Engineer: A binder at this site on an archaeal Sm domain-containing protein has to cover hydrophobic strands while accommodating the charged and polar groups around them. Ours is a 76-residue minibinder.

Target: MATPLDLLEKNINQTVFVILKPGMWVRGILRSYDKYLNLVLDECEEIIHDPETEKTDTRRLGSLIVRGDNVVSITPVKQ

Starting binder: MSLEEYGGIRIYKVKGSKKVRKILFFIVRGYDSLSEESKEELKEILKGDEEEVIKNLKEFMKKNPEYYKKELEILN

Co-folded model of the target and the binder:
């Protein structure tokens, strides 16, 4: 019986992609989480995609705390 | 040390030690329910030295038990 929290536990101290409402993309190191999917992320970068120009840019955000009710998806960055 | 709302919704940029960020992780759970005066108090607390910040953040949570009662139990 695997839960979403088991996936997060396996990815502690790993880089994850997080999609947040209203469509914000963040890449960072997952440091902590709770049962509500609130997250502590380090060394975060916001990934900014302009659909009109198709250009992708990044903005360094540092450490973030993200409320779980804004989380759309969390994806491990595989090597 | 700081806590800033980013993106206009429940995304918080934090600066501080791992200990401070862990406590801020709990404080964020009730942040939207805090009065503006309480949010300003948090900003002032975060200006101190780390040991003072840790102490005062825990006191802040104790002063707002309707939002942080369970979180205080975990920290203690």
């Amino acid at each position: 019986m695997a839960t979403p929290l088991d996936l997060l536990e396996k990815n502690i101290n790993q880089t994850v992609f997080v999609i947040l409402k209203p469509g914000m993309w963040v890449r960072g190191i997952l440091r902590s989480y709770d049962k509500y999917l609130n997250l502590v992320l380090d060394e975060c970068e916001e990934i900014i995609h302009d659909p009109e120009t198709e250009k992708t840019d990044t903005r360094r955000l540092g450490s973030l705390i993200v409320r779980g009710d804004n989380v759309v998806s969390i994806t491990p960055v595989k090597q | 040390m700081s806590l800033e709302e980013y993106g206009g919704i429940r995304i918080y940029k934090v600066k501080g030690s791992k200990k401070v960020r862990k406590i801020l992780f709990f404080i964020v759970r009730g942040y939207d329910s805090l009065s503006e005066e309480s949010k300003e108090e948090l900003k002032e607390i975060l200006k101190g030295d780390e040991e003072e910040v840790i102490k005062n953040l825990k006191e802040f949570m104790k002063k707002n038990p309707e939002y942080y009662k369970k979180e205080l139990e975990i920290l203690n």

Analyst: Every structure and binding effect here is computed, not measured.

Engineer: What happens to affinity when I9Y is introduced into a binder loop?

Analyst: The starting binder has no reliable placement, so its Ile9 contacts are unknown. Predicted affinity rises sharply, making this mutant the current lead. Tyr9 rests against target Lys21 and Asn70, with a backbone hydrogen bond to the latter. Removing a stiff, beta-branched residue from the loop may matter more than adding the ring.

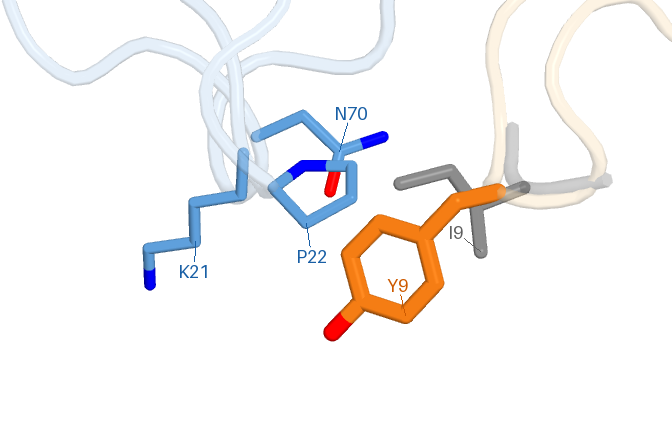
I9Y, with the old side chain gray, the new one orange, and target Lys21, Pro22 and Asn70 blue. The close-ups each come from a single predicted structure, whose polar contacts are dashed; the text follows the consensus of the predictions, so the two can differ.

Engineer: Categorise Y9F with I11L: affinity-enhancing, reducing or neutral. One alters that same tyrosine, the other a residue in binder strand 2 touching target Leu20, Met24 and Leu64.

Analyst: Affinity-reducing, by prediction, so the lead stays. No dependable complex emerges. Leucine may fit that hydrophobic patch less well, but its effect cannot be separated from losing the tyrosine hydroxyl.

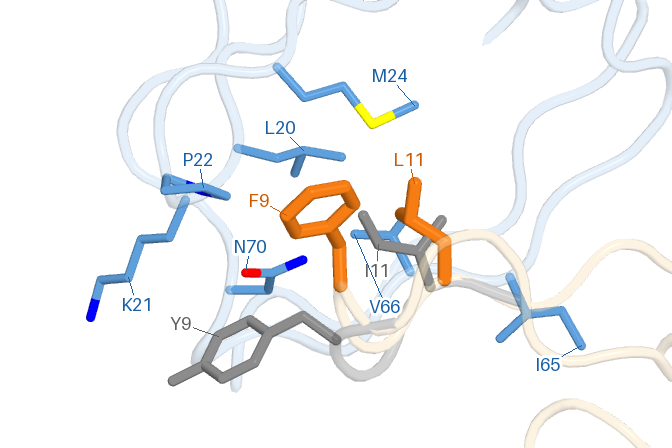
I11L and Y9F, with target residues including Leu20, Lys21, Met24 and Asn70.

Engineer: Would Y6N, K13I and R21L together hurt the binder's grip? Its Tyr6 touches target Met24 and Leu61 and hydrogen-bonds to Glu46 and Arg59. Its Lys13 meets target Leu64, and its Arg21 pairs with target Asp42.

Analyst: Yes, predicted binding weakens greatly, with no clear docking. Asparagine is probably too short to replace the tyrosine's contacts, though any of the three could contribute.

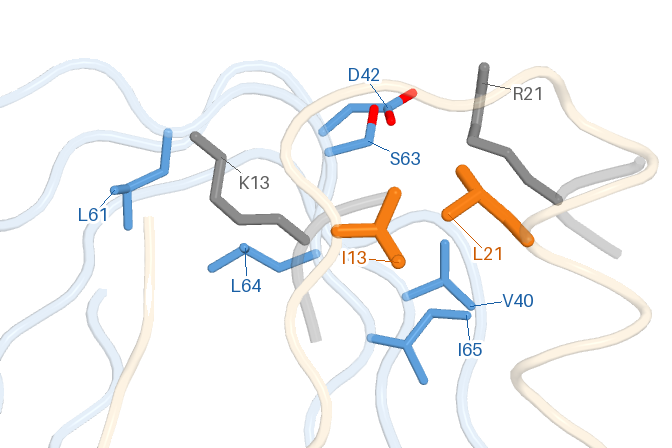
R21L and K13I, with target residues including Asp42, Leu61 and Leu64.

Engineer: If the binder carried F25S, would binding get stronger? Its Phe25, in helix 1, nestles among target Tyr33, Asp34, Asn38, Leu39, Val40 and Ile65.

Analyst: No, it is expected to stay about the same, and the lead keeps phenylalanine. Serine reaches only target Ile65. Binder Val14 gains contact with target Leu64, binder Val28 stops packing against target Arg67, and binder Arg21 nears the like-charged target Arg31. These shifts do not explain why losing the ring costs so little.

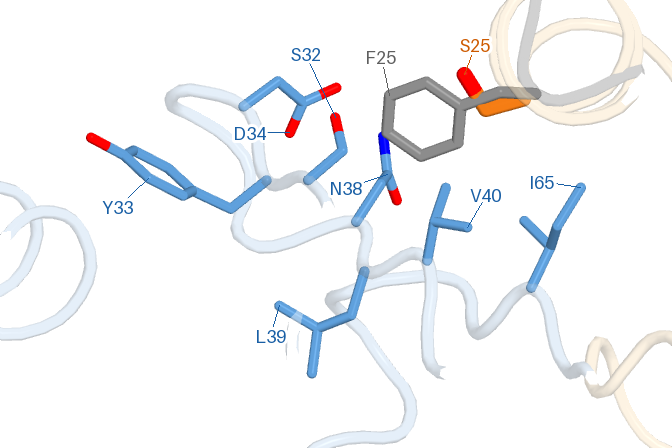
F25S, with target residues including Tyr33, Asn38, Val40 and Ile65.

Engineer: Imagine the current lead with Y6V, L24W and K70D. How would affinity compare?

Analyst: Binder Tyr6 has the contacts you described, Leu24 grazes target Ile65, and binder Lys70, in helix 4, has no lasting partner. Predicted affinity is much lower, and the placement becomes uncertain. Valine cannot make tyrosine's side-chain hydrogen bonds, and tryptophan may crowd the interface, but neither is tested alone.

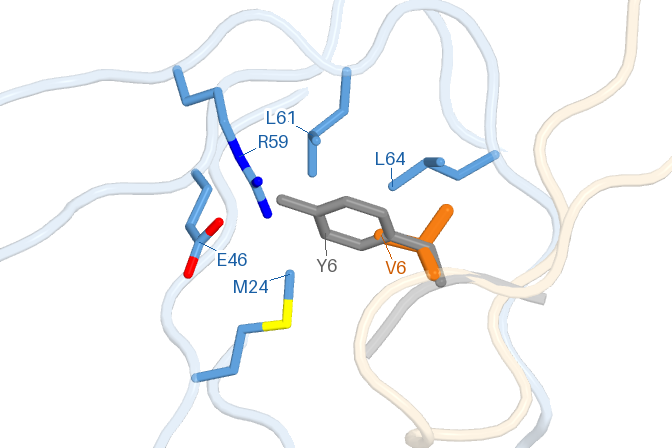
Y6V, with target Met24, Glu46, Arg59, Leu61 and Leu64.

Engineer: Is Y9G a gain or a loss? It removes the binder ring lying against target Lys21 and Asn70.

Analyst: Seemingly a wash in the predictions, so tyrosine stays. Gly9 only brushes target Asn70, while binder Arg10 now leans on that residue, perhaps compensating. The ring appears dispensable.

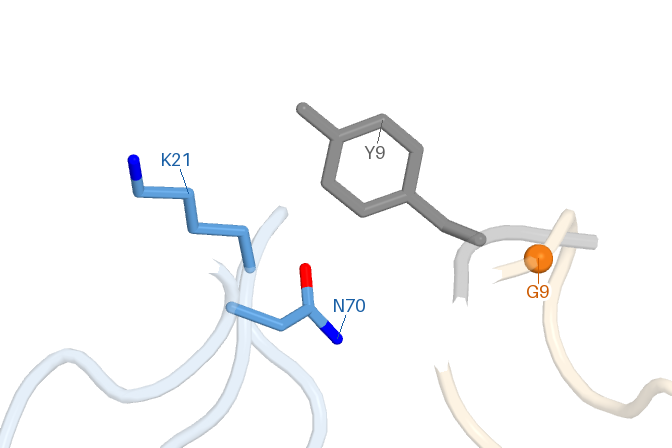
Y9G, with target Lys21 and Asn70.

Engineer: What happens to affinity with R21K? The arginine, in binder helix 1, forms a salt bridge with target Asp42.

Analyst: Predicted affinity rises, and this mutant becomes the current lead. Lys21 keeps the bridge and hydrogen-bonds to target Ser63. Arginine can donate such a bond too, so that contact is a doubtful explanation.

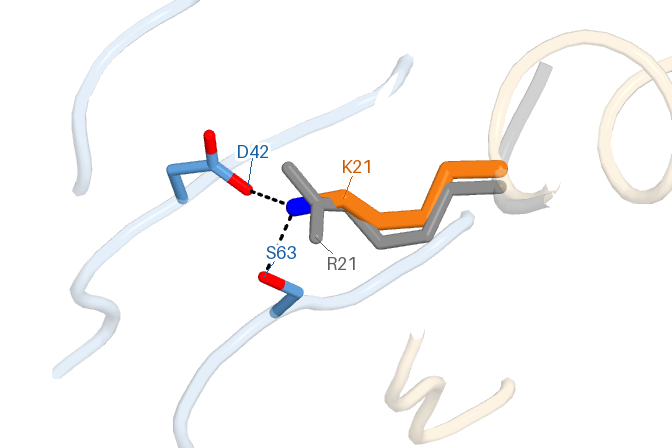
R21K, with target Asp42 and Ser63.

Engineer: Categorise Y9I, I11S and E44S together. Binder Tyr9 now touches target Pro22 and keeps its backbone bond to Asn70. Binder Ile11 sits on target Leu20 and Leu64, while Glu44, in binder helix 2, makes no stable contact.

Analyst: Computed to be affinity-reducing. Ile9 retains the backbone bond and Ser44 stays uninvolved, but Ser11 merely skims target Leu20, Ile65, Val66 and Asn70. Binder Val28 also loses its backbone bond to target Arg67. Small, polar serine plausibly covers the leucines poorly, though the other substitutions may share the blame.

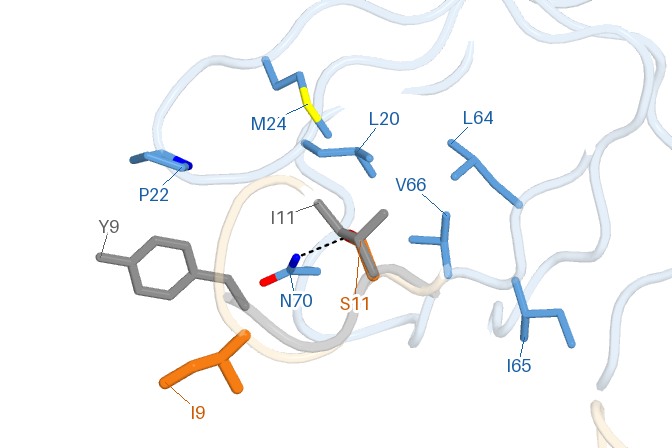
I11S and Y9I, with target residues including Leu20, Pro22, Leu64 and Asn70.

Engineer: Would R10K, F25Y and V28E hurt the grip?

Analyst: Binder Arg10 pairs backbones with target Arg67, lies against it despite their like charges, and forms a salt bridge with target Asp69. Binder Phe25 occupies its usual patch, and Val28 touches target Ile65 with a backbone bond to Arg67. Yes, modelled binding weakens severely, leaving no trustworthy arrangement. Burying a carboxylate or an extra hydroxyl beside hydrophobic groups could be responsible.

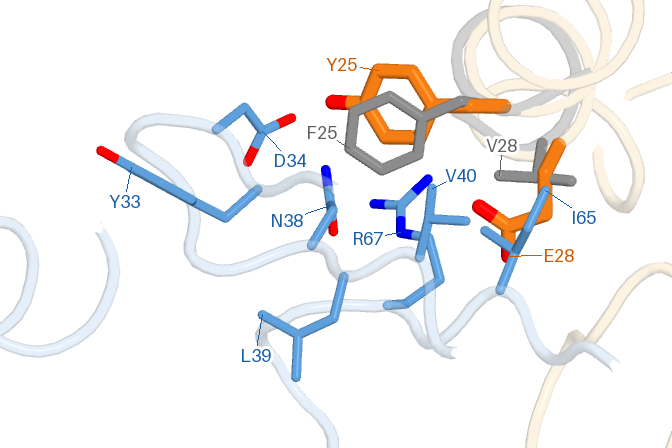
F25Y and V28E overlaid on the earlier design's pose, with target residues including Val40, Ile65 and Arg67.

Engineer: If the current lead, now with Lys21, carried Y9G, would binding strengthen? Here the tyrosine contacts target Pro22 and Asn70.

Analyst: No, predicted binding stays about the same, and the lead is unchanged. Glycine makes only glancing contact with target Asn70, again suggesting that the ring adds little.

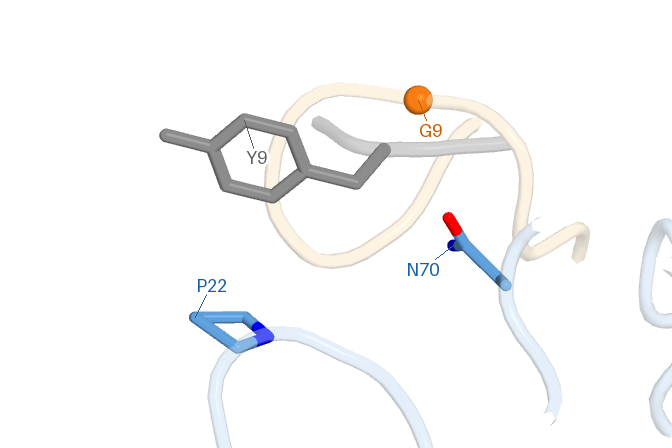
Y9G, with target Pro22 and Asn70.

Engineer: Imagine a mutant differing only by R10K, I11T and F25D. The old residues meet target Arg67 and Asp69, Leu20 and Leu64, and the patch around Val40, respectively. How would it compare?

Analyst: Far lower predicted affinity, with no convincing bound structure. Two hydrophobic contacts turn polar at once, and the new aspartate may be repelled by target Asp34. Their individual costs are unresolved.

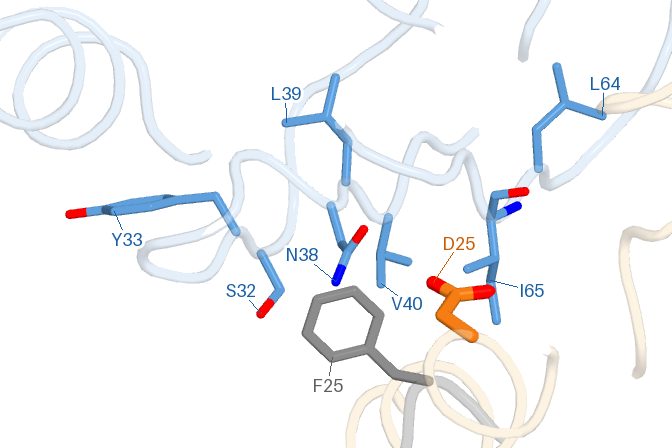
F25D overlaid on the earlier design's pose, with target residues including Tyr33, Val40 and Ile65.

Engineer: Is R29I a gain or a loss? Arg29, in binder helix 1, has a salt bridge with target Asp34 and a backbone bond to target Arg67.

Analyst: A predicted loss. Ile29 makes neither interaction and scarcely reaches target Asn38 and Arg67. This polar spot probably suits a long, positive side chain.

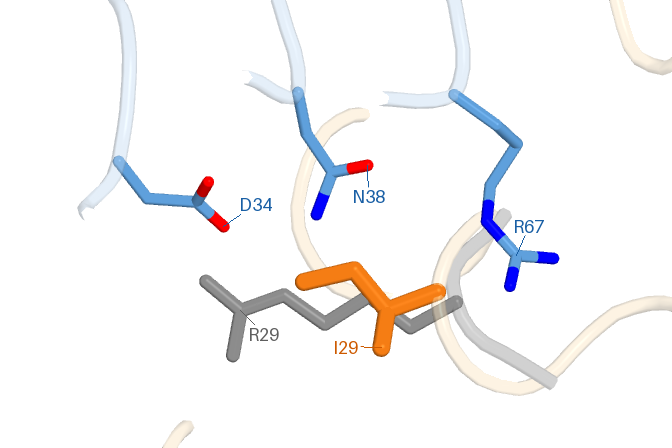
R29I, with target Asp34, Asn38 and Arg67.

Engineer: What happens with F26L in binder helix 1 and P65K in helix 4? Neither old residue consistently touches the target.

Analyst: Computed affinity rises, and both pass into the current lead. Neither new residue engages the target, so contacts do not explain it. Replacing proline might steady its helix, but that is conjecture.

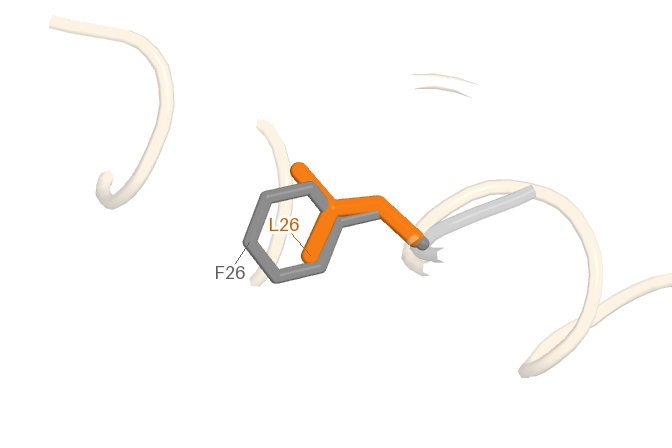
F26L, with no target residue near enough to draw.

Engineer: Categorise the reversal K21R, given that the binder's lysine engages target Asp42 and Ser63.

Analyst: Affinity-reducing in the model, so lysine stays. Arginine makes the same salt bridge and hydrogen bond. The preference matches the earlier comparison, but the contacts cannot account for it.

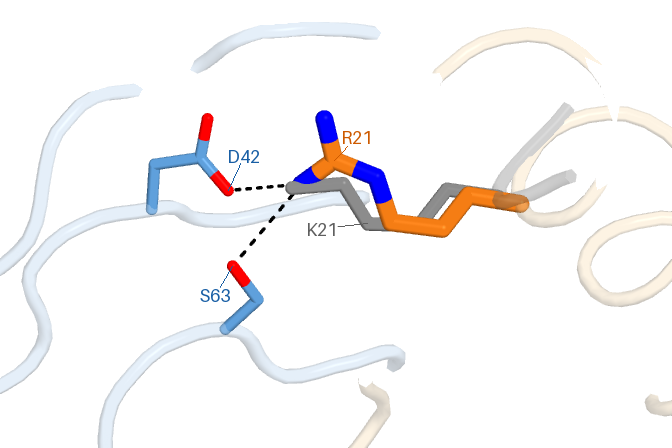
K21R, with target Asp42 and Ser63.

Engineer: Would Y9G, K21I and I74E hurt the grip? Binder Tyr9 touches and backbone-bonds to target Asn70, binder Lys21 holds those polar contacts, and Ile74, in binder helix 4, has no regular partner.

Analyst: No, they are predicted to improve it, and this mutant becomes the current lead. Gly9 grazes target Asn70, and binder Glu74 remains unengaged. Binder Ile21 gives up the polar contacts and lightly touches target Val40 and Ile65. A nonpolar residue may be cheaper to strip of water there, but no single substitution can take the credit.

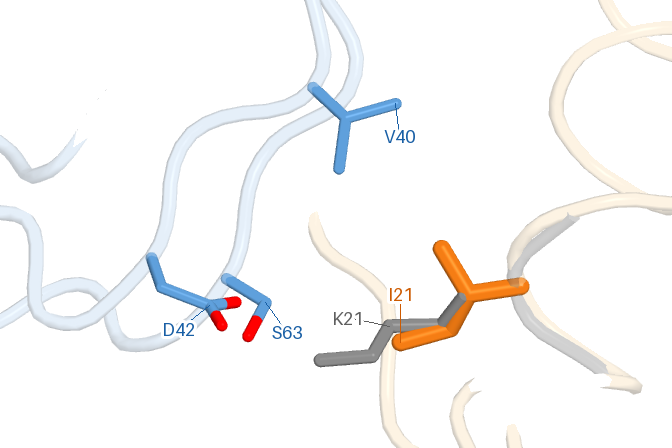
K21I, with target Val40, Asp42 and Ser63.

Engineer: If the binder carried R10K alone, would binding get stronger? Its loop arginine now touches target Asn70 as well as Arg67 and Asp69.

Analyst: No, it is expected to hold steady, and arginine stays. Lysine preserves the backbone pairing, packing and salt bridge, without the close like-charge approach to target Arg67. Either positive residue seems to serve.

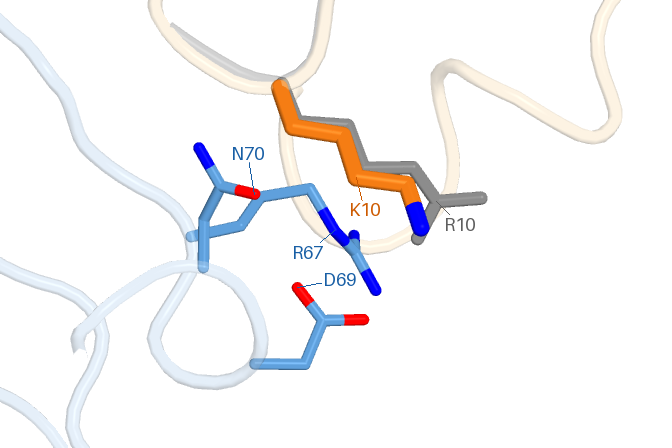
R10K, with target Arg67, Asp69 and Asn70.

Engineer: Imagine only Y12D changes. Tyr12, in binder strand 2, pairs backbones with target Ile65 and lies across Ile65 and Arg67. How would affinity compare?

Analyst: Predicted affinity is far below the lead's, and the binder has no settled position. Aspartate removes the aromatic surface and is a poor strand former, so it probably undermines both packing and backbone pairing.

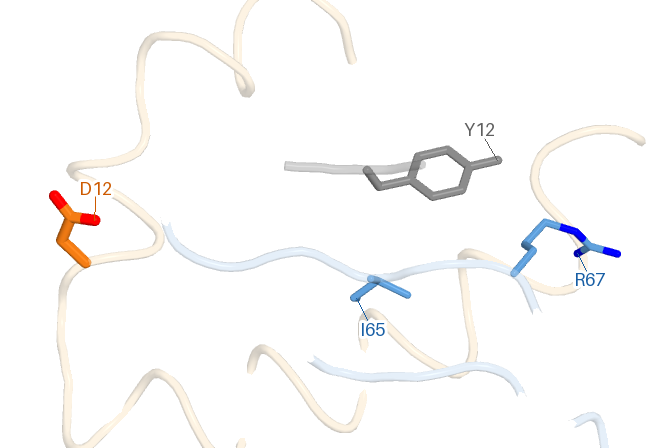
Y12D overlaid on the earlier design's pose, with target Ile65 and Arg67.

Engineer: Which mutant ranks highest overall?

Analyst: The one carrying I9G, R21I, F26L, P65K and I74E relative to the start. It is predicted to bind far better, with a confidently modelled interface.

Its sequence: MSLEEYGGGRIYKVKGSKKVIKILFLIVRGYDSLSEESKEELKEILKGDEEEVIKNLKEFMKKNKEYYKKELEELN

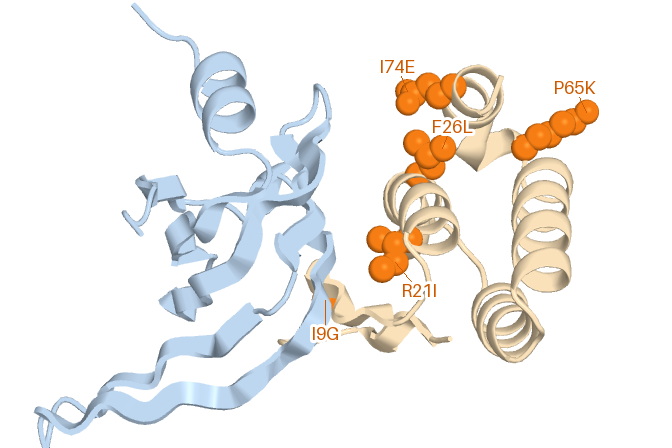
The whole final complex, with the target pale blue, the binder pale orange, and side chains that differ from the start as orange spheres.

Engineer: So what does this target want from a binder?

Analyst: The predictions favor backbone pairing, with binder Arg10, Tyr12 and Val14 bonded to target Arg67, Ile65 and Ser63, respectively. Single substitutions support tyrosine over aspartate at binder position 12, arginine over isoleucine at 29 facing target Asp34, and either arginine or lysine at 10 facing target Asp69.

Combined substitutions suggest, less firmly, keeping binder Tyr6 for packing and hydrogen bonds, Ile11 for the target's leucines, and Val28 for target Ile65. Binder Phe25 covers a broad patch, yet serine is tolerated. Position 9 needs no side chain, and 21 need not form a salt bridge.

Above all, the predictions favor keeping acidic residues out of binder position 12, and probably 25 and 28, while avoiding small replacements at 6 and polar ones at 11.